# Fitting a minibinder to a RelE/ParE family toxin

A phenylalanine on a helix, with two tyrosines nearby, marks the binding site on this target, a type II toxin-antitoxin system RelE/ParE family toxin from an uncultured Sphingomonas species.

Target sequence: MLRFRTSEAAKADIRDIERYSRSAFGARAAGEYLRGLRGVFDRIVERPLAGAVVRQFADDLRSVGYRAHRIYYRIEGAEDLVVIRVLHQAQDAASILSDPQ

Starting binder, 92 residues: MLKLLKILKEKGEKDIFEKLKKLVEKAEESFDSSEIIKEFKEIIKENFPELFENEEDEEKAAKKLFRDFSNFASIFGIKDYEEAVEKFKELQ

Modelled complex:
Amino acid sequence: MLRFRTSEAAKADIRDIERYSRSAFGARAAGEYLRGLRGVFDRIVERPLAGAVVRQFADDLRSVGYRAHRIYYRIEGAEDLVVIRVLHQAQDAASILSDPQ
Amino acid sequence: MLKLLKILKEKGEKDIFEKLKKLVEKAEESFDSSEIIKEFKEIIKENFPELFENEEDEEKAAKKLFRDFSNFASIFGIKDYEEAVEKFKELQ
């Protein structure tokens, strides 16, 4: 069983999504969106190899889409699944992820 | 965010709304949305060129419009044009 973790950057991404969604569409819509996002995290932990490999990087980075966003994650060592970023589909993910962070 | 939605509501452009929504749904399938955003931009330029009239950087403007429409359709959760009109009133 892999241990689920989020990077500091991914934590900030999630906070920004919650804040924007609540401000633009209200607490109910934001809550529903974030609950769905957490559900995707659960599915990734259950099937960590199901996400698409992001071939632009030397490490084993994978991604899964969730509505307006895309979740970038990798397996670190034998035990950890780490969500690296949660980016909007309009963002330039290749540019953002190519900067070693 | 509101300019494109306002125009779509005022002009009653259901077919264009549905085309744009399909592009947002297609963008969910991969990490690279660049070709989809380009197609989104072309549909907007062809039908609503006024949205680009004072834009120095049309690519940046198109990306912002795509982001705003995607957020409306996906975060607020819009299934079709009729629901979009109703929920846009809620944002007013």
């Amino acid at each position: 069983m892999l241990r689920f973790r989020t990077s500091e950057a991914a934590k900030a991404d999630i906070r920004d999504i919650e804040r924007y969604s609540r401000s633009a569409f209200g607490a109910r819509a934001a809550g529903e969106y974030l609950r769905g996002l957490r559900g995707v995290f659960d599915r990734i932990v259950e099937r960590p190899l199901a996400g698409a490999v992001v071939r632009q990087f030397a490490d084993d980075l994978r991604s899964v889409g969730y509505r307006a966003h895309r979740i970038y994650y990798r397996i670190e060592g034998a035990e950890d699944l780490v969500v690296i970023r949660v980016l909007h589909q309009a963002q330039d993910a290749a540019s953002i992820l190519s900067d070693p962070q | 965010m509101l300019k494109l939605l306002k125009i779509l509501k005022e002009k009653g452009e259901k077919d264009i709304f549905e085309k744009l929504k399909k592009l947002v749904e297609k963008a969910e399938e991969s990490f690279d949305s660049s070709e989809i955003i380009k197609e989104f931009k072309e549909i907007i330029k062809e039908n609503f060129p006024e949205l680009f009239e004072n834009e120095e950087d049309e690519e940046k403007a198109a990306k912002k419009l795509f982001r705003d429409f995607s957020n409306f359709a996906s975060i607020f959760g819009i299934k079709d044009y009729e629901e979009a009109v109703e929920k846009f009133k809620e944002l007013q």

That phenylalanine is target Phe25, and the binder's fourth helix runs toward it from target Ala90. Each mutant is built on and compared with the reference, the best design so far. None of these binders has been made or assayed; all structures and outcomes are computed.

## 1. A27V and L91F

Binder Ala27 grazes target Gln89, and binder Leu91 rests on target Phe25. Are A27V and L91F expected to increase affinity?

Prediction: No; a large decrease is expected. The mutant cannot be placed reliably on the target, so contacts cannot tell us which swap is responsible.

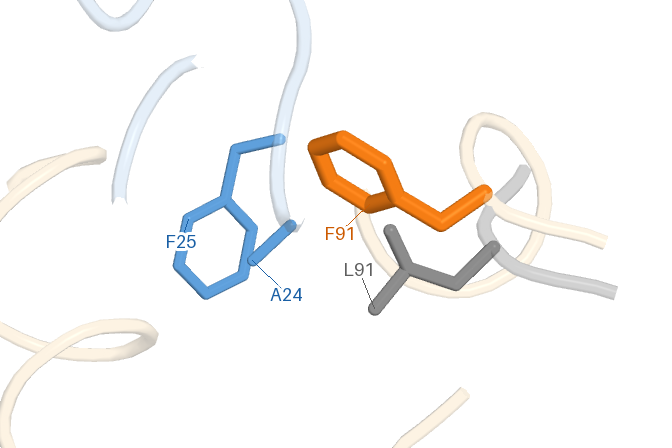
L91F near target Ala24 and Phe25, with the old side chain gray, the new one orange and target residues blue. Only one of the repeated predictions is pictured each time, with dashes for its possible hydrogen bonds; the text goes by what most predictions agree on, which may be fewer bonds.

## 2. F76H

Binder Phe76, on helix 4, lies against target Phe25. Is binding gained or reduced with F76H?

Prediction: Greatly reduced. Histidine still meets Phe25, but neighboring binder Ile75 loses target Tyr20 and Ser21. A more polar ring probably suits this hydrophobic patch poorly.

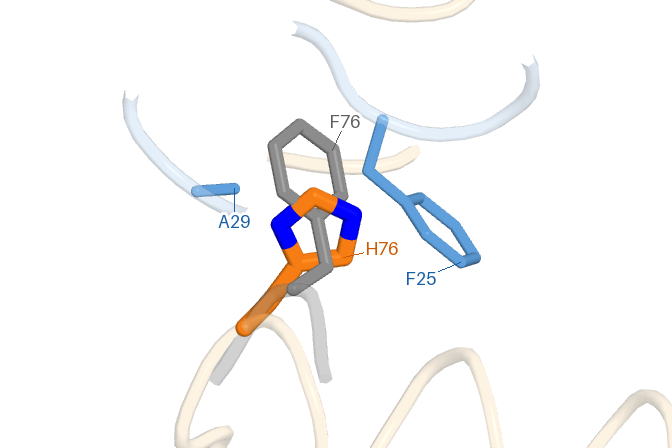
F76H beside target Phe25 and Ala29.

## 3. L91V

Binder Leu91 reaches target Phe25 from the chain's tail. If we introduce L91V, should we expect the binder to improve?

Prediction: No, expect no meaningful change. Valine keeps the contact, suggesting that leucine's extra length is dispensable. The reference stays as it is.

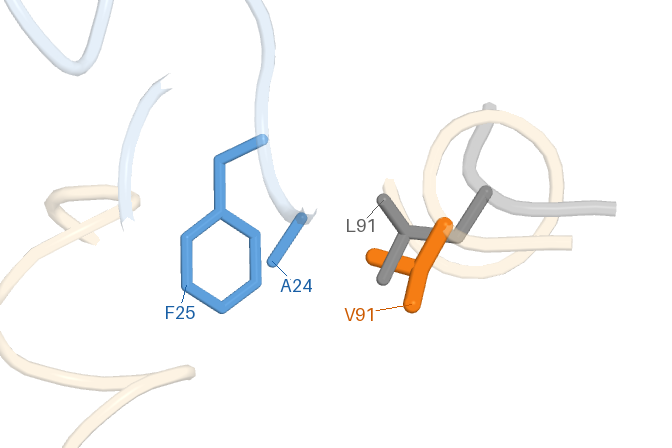
L91V beside target Ala24 and Phe25.

## 4. F31E and R67I

Binder loop residue Phe31 covers target Val54, Gln56 and Tyr72, while the binder's Arg67 lies on target His88 and Ala90. Are F31E and R67I expected to raise affinity?

Prediction: No; a decrease is expected. Isoleucine keeps arginine's partners, but glutamate only brushes target Ala52 and Arg70. Lost aromatic packing is a plausible cause, though neither swap is tried alone.

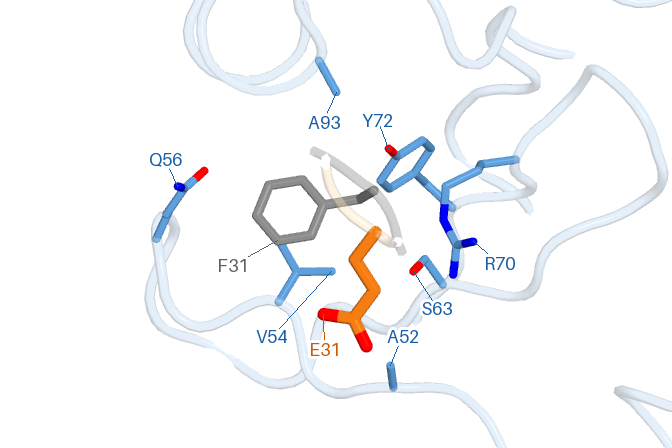
F31E among target Val54, Gln56, Arg70 and Tyr72.

## 5. S74A

Binder Ser74, on helix 4, sits against target Arg67 and Ala68, with a backbone hydrogen bond to that arginine. Is binding gained or reduced with S74A?

Prediction: Gained. Alanine keeps these contacts, so the spot may prefer a small side chain with no hydroxyl to bury. Elsewhere, binder Leu2 and Leu5 reach target Phe25, although two hydrogen bonds disappear. This mutant becomes the reference.

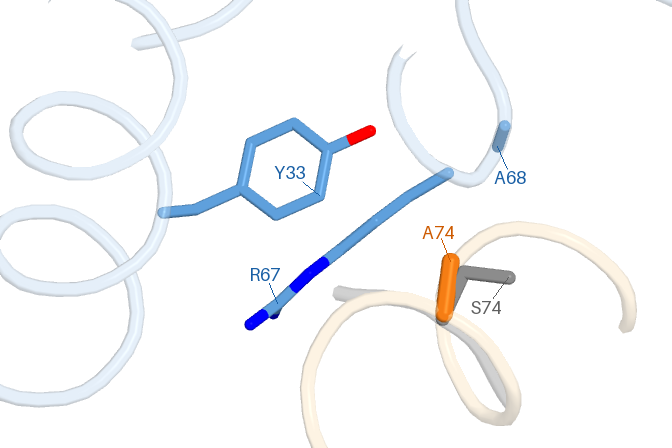
S74A beside target Tyr33, Arg67 and Ala68.

## 6. F31E and I75F

Binder Phe31 now touches target Val54, Phe57 and Arg70. On helix 4, binder Ile75 nestles among target Ser21, Phe25, Ala29 and Tyr33. Should we expect F31E with I75F to improve the binder?

Prediction: No, expect a decline. Glutamate hydrogen-bonds to target Ser63 but leaves Val54 and Phe57, and the new phenylalanine misses target Ala29. One polar bond apparently cannot repay the lost packing.

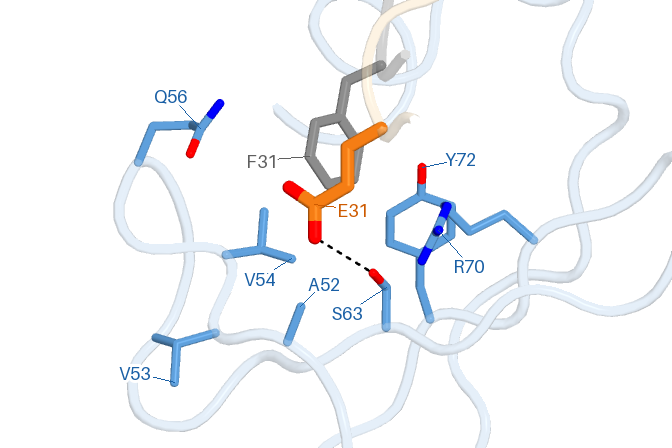
F31E among target Val54, Ser63 and Arg70.

## 7. F31P

Consider binder Phe31 alone, against target Val54, Phe57 and Arg70. Is F31P expected to increase affinity?

Prediction: No; a decrease is expected. Proline only skims target Arg70 and Tyr72. It probably lacks the reach to cover this patch, and may also constrain the binder's loop.

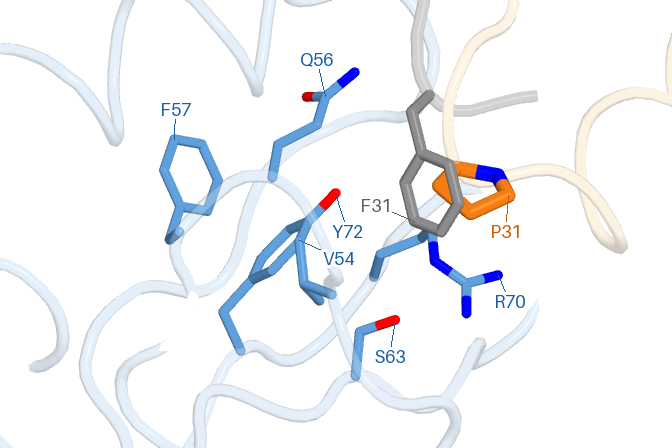
F31P among target Val54, Phe57, Arg70 and Tyr72.

## 8. L5F and I75M

Binder Leu5, on helix 1, shares target Phe25 with binder Ile75, which also meets target Ser21, Ala29 and Tyr33. Is binding gained or reduced with L5F and I75M?

Prediction: Sharply reduced. Binder Phe5 finds no lasting partner, while methionine keeps isoleucine's and adds a backbone hydrogen bond to target Arg67. The cost could lie in the lost leucine contact or in methionine's flexibility.

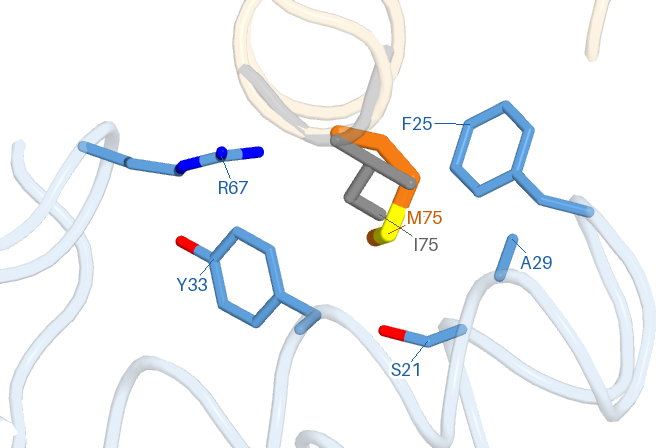
I75M among target Ser21, Phe25, Ala29, Tyr33 and Arg67.

## 9. A74D and I75L

Binder Ala74 touches target Arg67 and Ala68, and binder Ile75 occupies the patch around target Phe25. If we introduce A74D and I75L, should we expect improvement?

Prediction: No, expect a steep decline. No dependable bound arrangement emerges. Despite the nearby arginine, aspartate may be costly to bury, or leucine's different branching may fit badly.

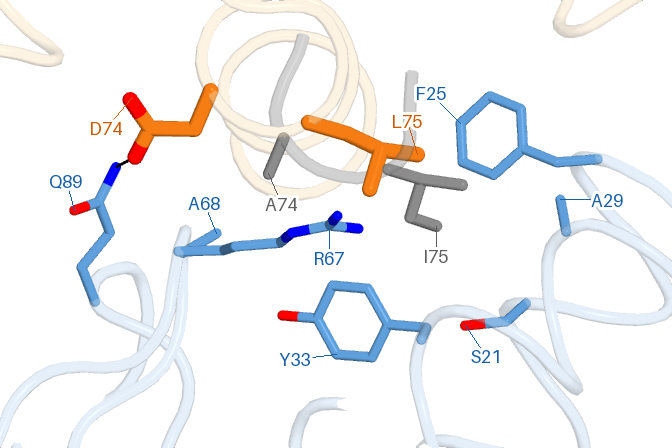
A74D and I75L near target Phe25, Tyr33, Arg67 and Ala68.

## 10. F31L and F66Y

Binder Phe31 contacts target Val54, Phe57 and Arg70; binder Phe66, on helix 4, contacts target Gln89 and Ala90. Are F31L and F66Y expected to increase affinity?

Prediction: No; a large decrease is expected. Both keep their partners, and tyrosine even adds target His88 and a hydrogen bond to Gln89. Some packing slips elsewhere, but the contacts do not readily explain so large a drop.

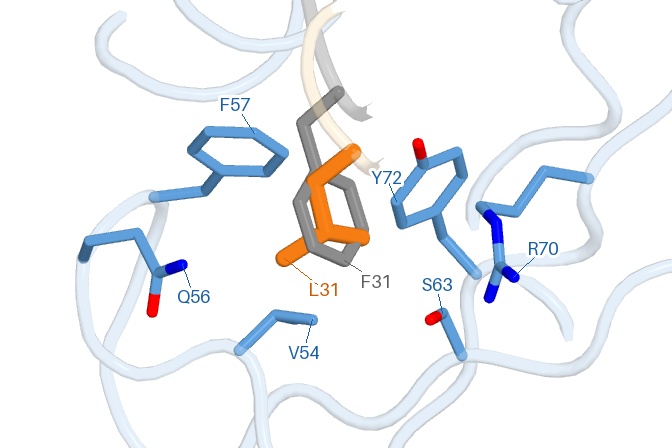
F31L among target Val54, Phe57 and Arg70.

## 11. F66Y and F76R

Binder Phe66 leans on target Gln89 and Ala90, and binder Phe76 on target Phe25 and Ala29. Is binding gained or reduced with F66Y and F76R?

Prediction: Reduced. Tyrosine trades its packing for a hydrogen bond to Gln89. Arginine keeps Phe25 but loses Ala29 and sits near target Arg28. Poorer packing and charge repulsion may both contribute.

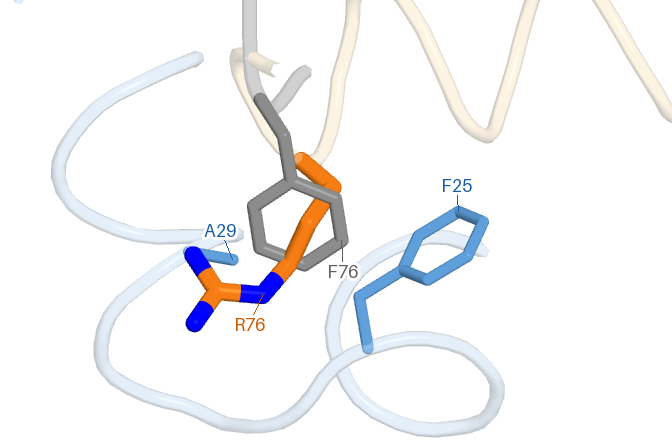
F76R beside target Phe25 and Ala29.

## 12. V24S and N71F

Binder Val24, on helix 2, makes a backbone hydrogen bond to target Gln89. Binder Asn71, on helix 4, touches target Tyr20 and hydrogen-bonds to His88. Should we expect V24S with N71F to improve the binder?

Prediction: No, expect little change. Serine keeps the backbone bond. Phenylalanine spreads to target Ile17, Ser21, Phe25, Tyr33 and His69 but gives up the His88 bond, so gains and losses may cancel. Neither swap is kept.

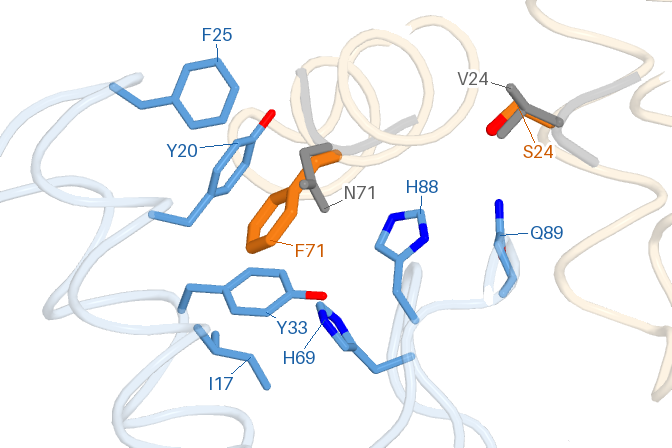
N71F and V24S with target Tyr20, Phe25, His88 and Gln89.

## 13. E28D

Binder Glu28, on helix 2, only brushes target Arg67, Arg70 and Gln89. Is E28D expected to increase affinity?

Prediction: No; essentially no change is expected. Aspartate hydrogen-bonds to Gln89, perhaps merely replacing a bond to water. The reference stands.

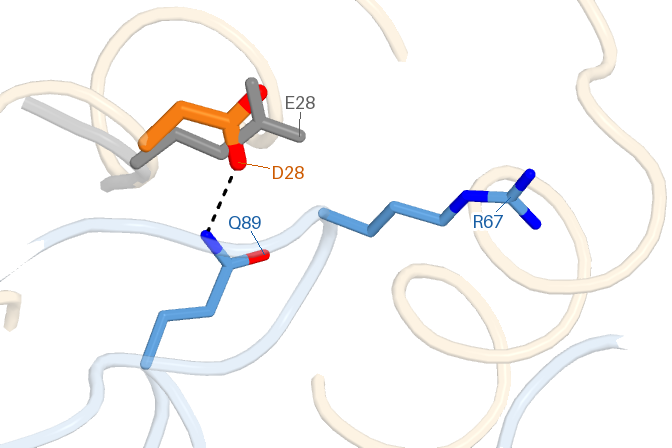
E28D beside target Arg67 and Gln89.

## 14. F31M and I37S

Binder Phe31 lies on target Val54, Phe57 and Arg70, and binder Ile37, on helix 3, touches target Ala90. Is binding gained or reduced with F31M and I37S?

Prediction: Greatly reduced. Methionine loses Phe57, and serine holds no stable target contact. Thinner hydrophobic packing at either place could be responsible.

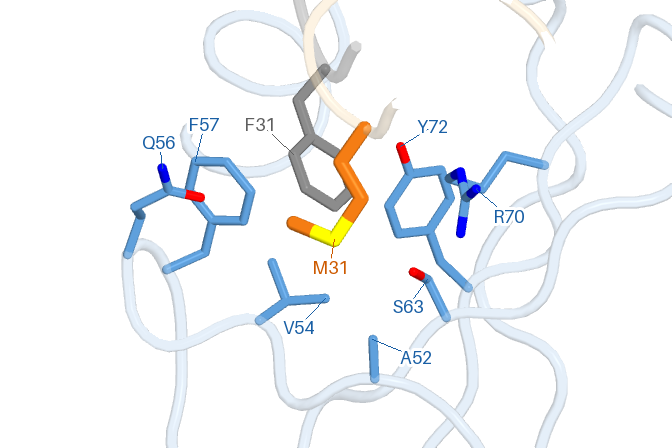
F31M among target Val54, Phe57 and Arg70.

## 15. R67Y and N71S

Binder Arg67 rests on target His88, while binder Asn71 hydrogen-bonds to that histidine and touches target Tyr20. If we introduce R67Y and N71S, should we expect the binder to improve?

Prediction: Yes, improvement is expected. Tyrosine spans target Tyr20, His88 and Ala90; serine preserves asparagine's contacts and adds target Phe25. A broad ring beside a small polar residue may fit well, though their contributions cannot be separated. Both join S74A in the reference.

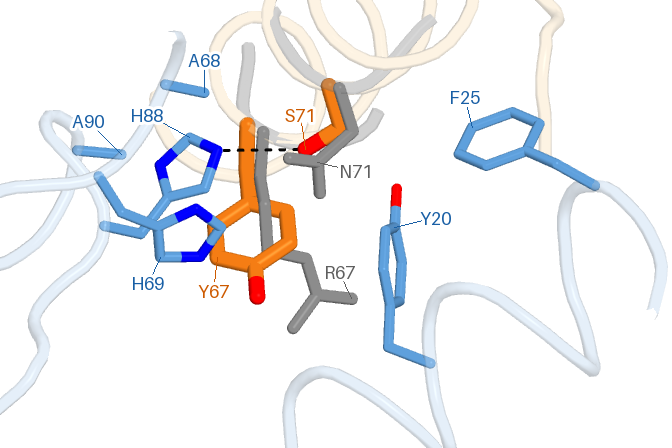
R67Y and N71S with target Tyr20, Phe25, His88 and Ala90.

## 16. K63R and G77E

Binder Lys63, on helix 4, scarcely reaches target Ala90, and binder Gly77, in the following loop, has no consistent partner. Are K63R and G77E expected to increase affinity?

Prediction: Yes, an increase is expected. Arginine lies against Ala90 and hydrogen-bonds to its backbone, while glutamate forms a salt bridge with target Arg67. Together they may secure both ends of the helix's contact surface. Both enter the reference.

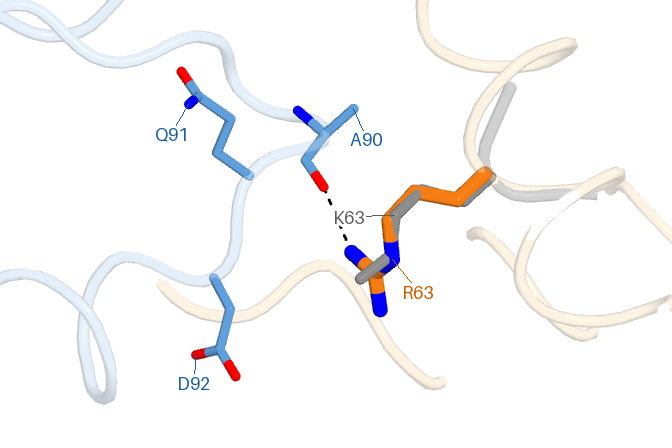
K63R beside target Ala90, Gln91 and Asp92.

## What this target wants

The best design carries K63R, R67Y, N71S, S74A and G77E, and is predicted to bind far better than the starting binder.

Final sequence: MLKLLKILKEKGEKDIFEKLKKLVEKAEESFDSSEIIKEFKEIIKENFPELFENEEDEEKAARKLFYDFSSFAAIFEIKDYEEAVEKFKELQ

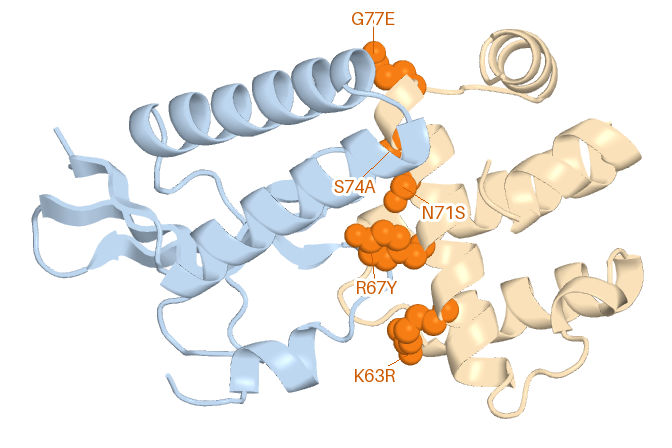
The final complex, with the target pale blue, the binder pale orange and side chains that differ from the start as orange spheres.

The predictions favor hydrophobic cover around target Phe25, supplied by binder Ile75 and Phe76, with a small alanine at position 74. They also favor binder Phe31 over target Val54 and Phe57, and binder Phe66 against target Gln89 and Ala90. Every mutant altering position 31, 66, 75 or 76 is predicted to fare worse, though 66 and 75 change only alongside other swaps.

Around this core, the predictions favor two pairs: binder Tyr67 with Ser71 against target Tyr20 and His88, and binder Arg63 with Glu77, reaching the target's Ala90 backbone and Arg67 respectively. They argue against polar or charged replacements in the hydrophobic patches, and against assuming that an extra hydrogen bond or a larger side chain will raise the predicted affinity.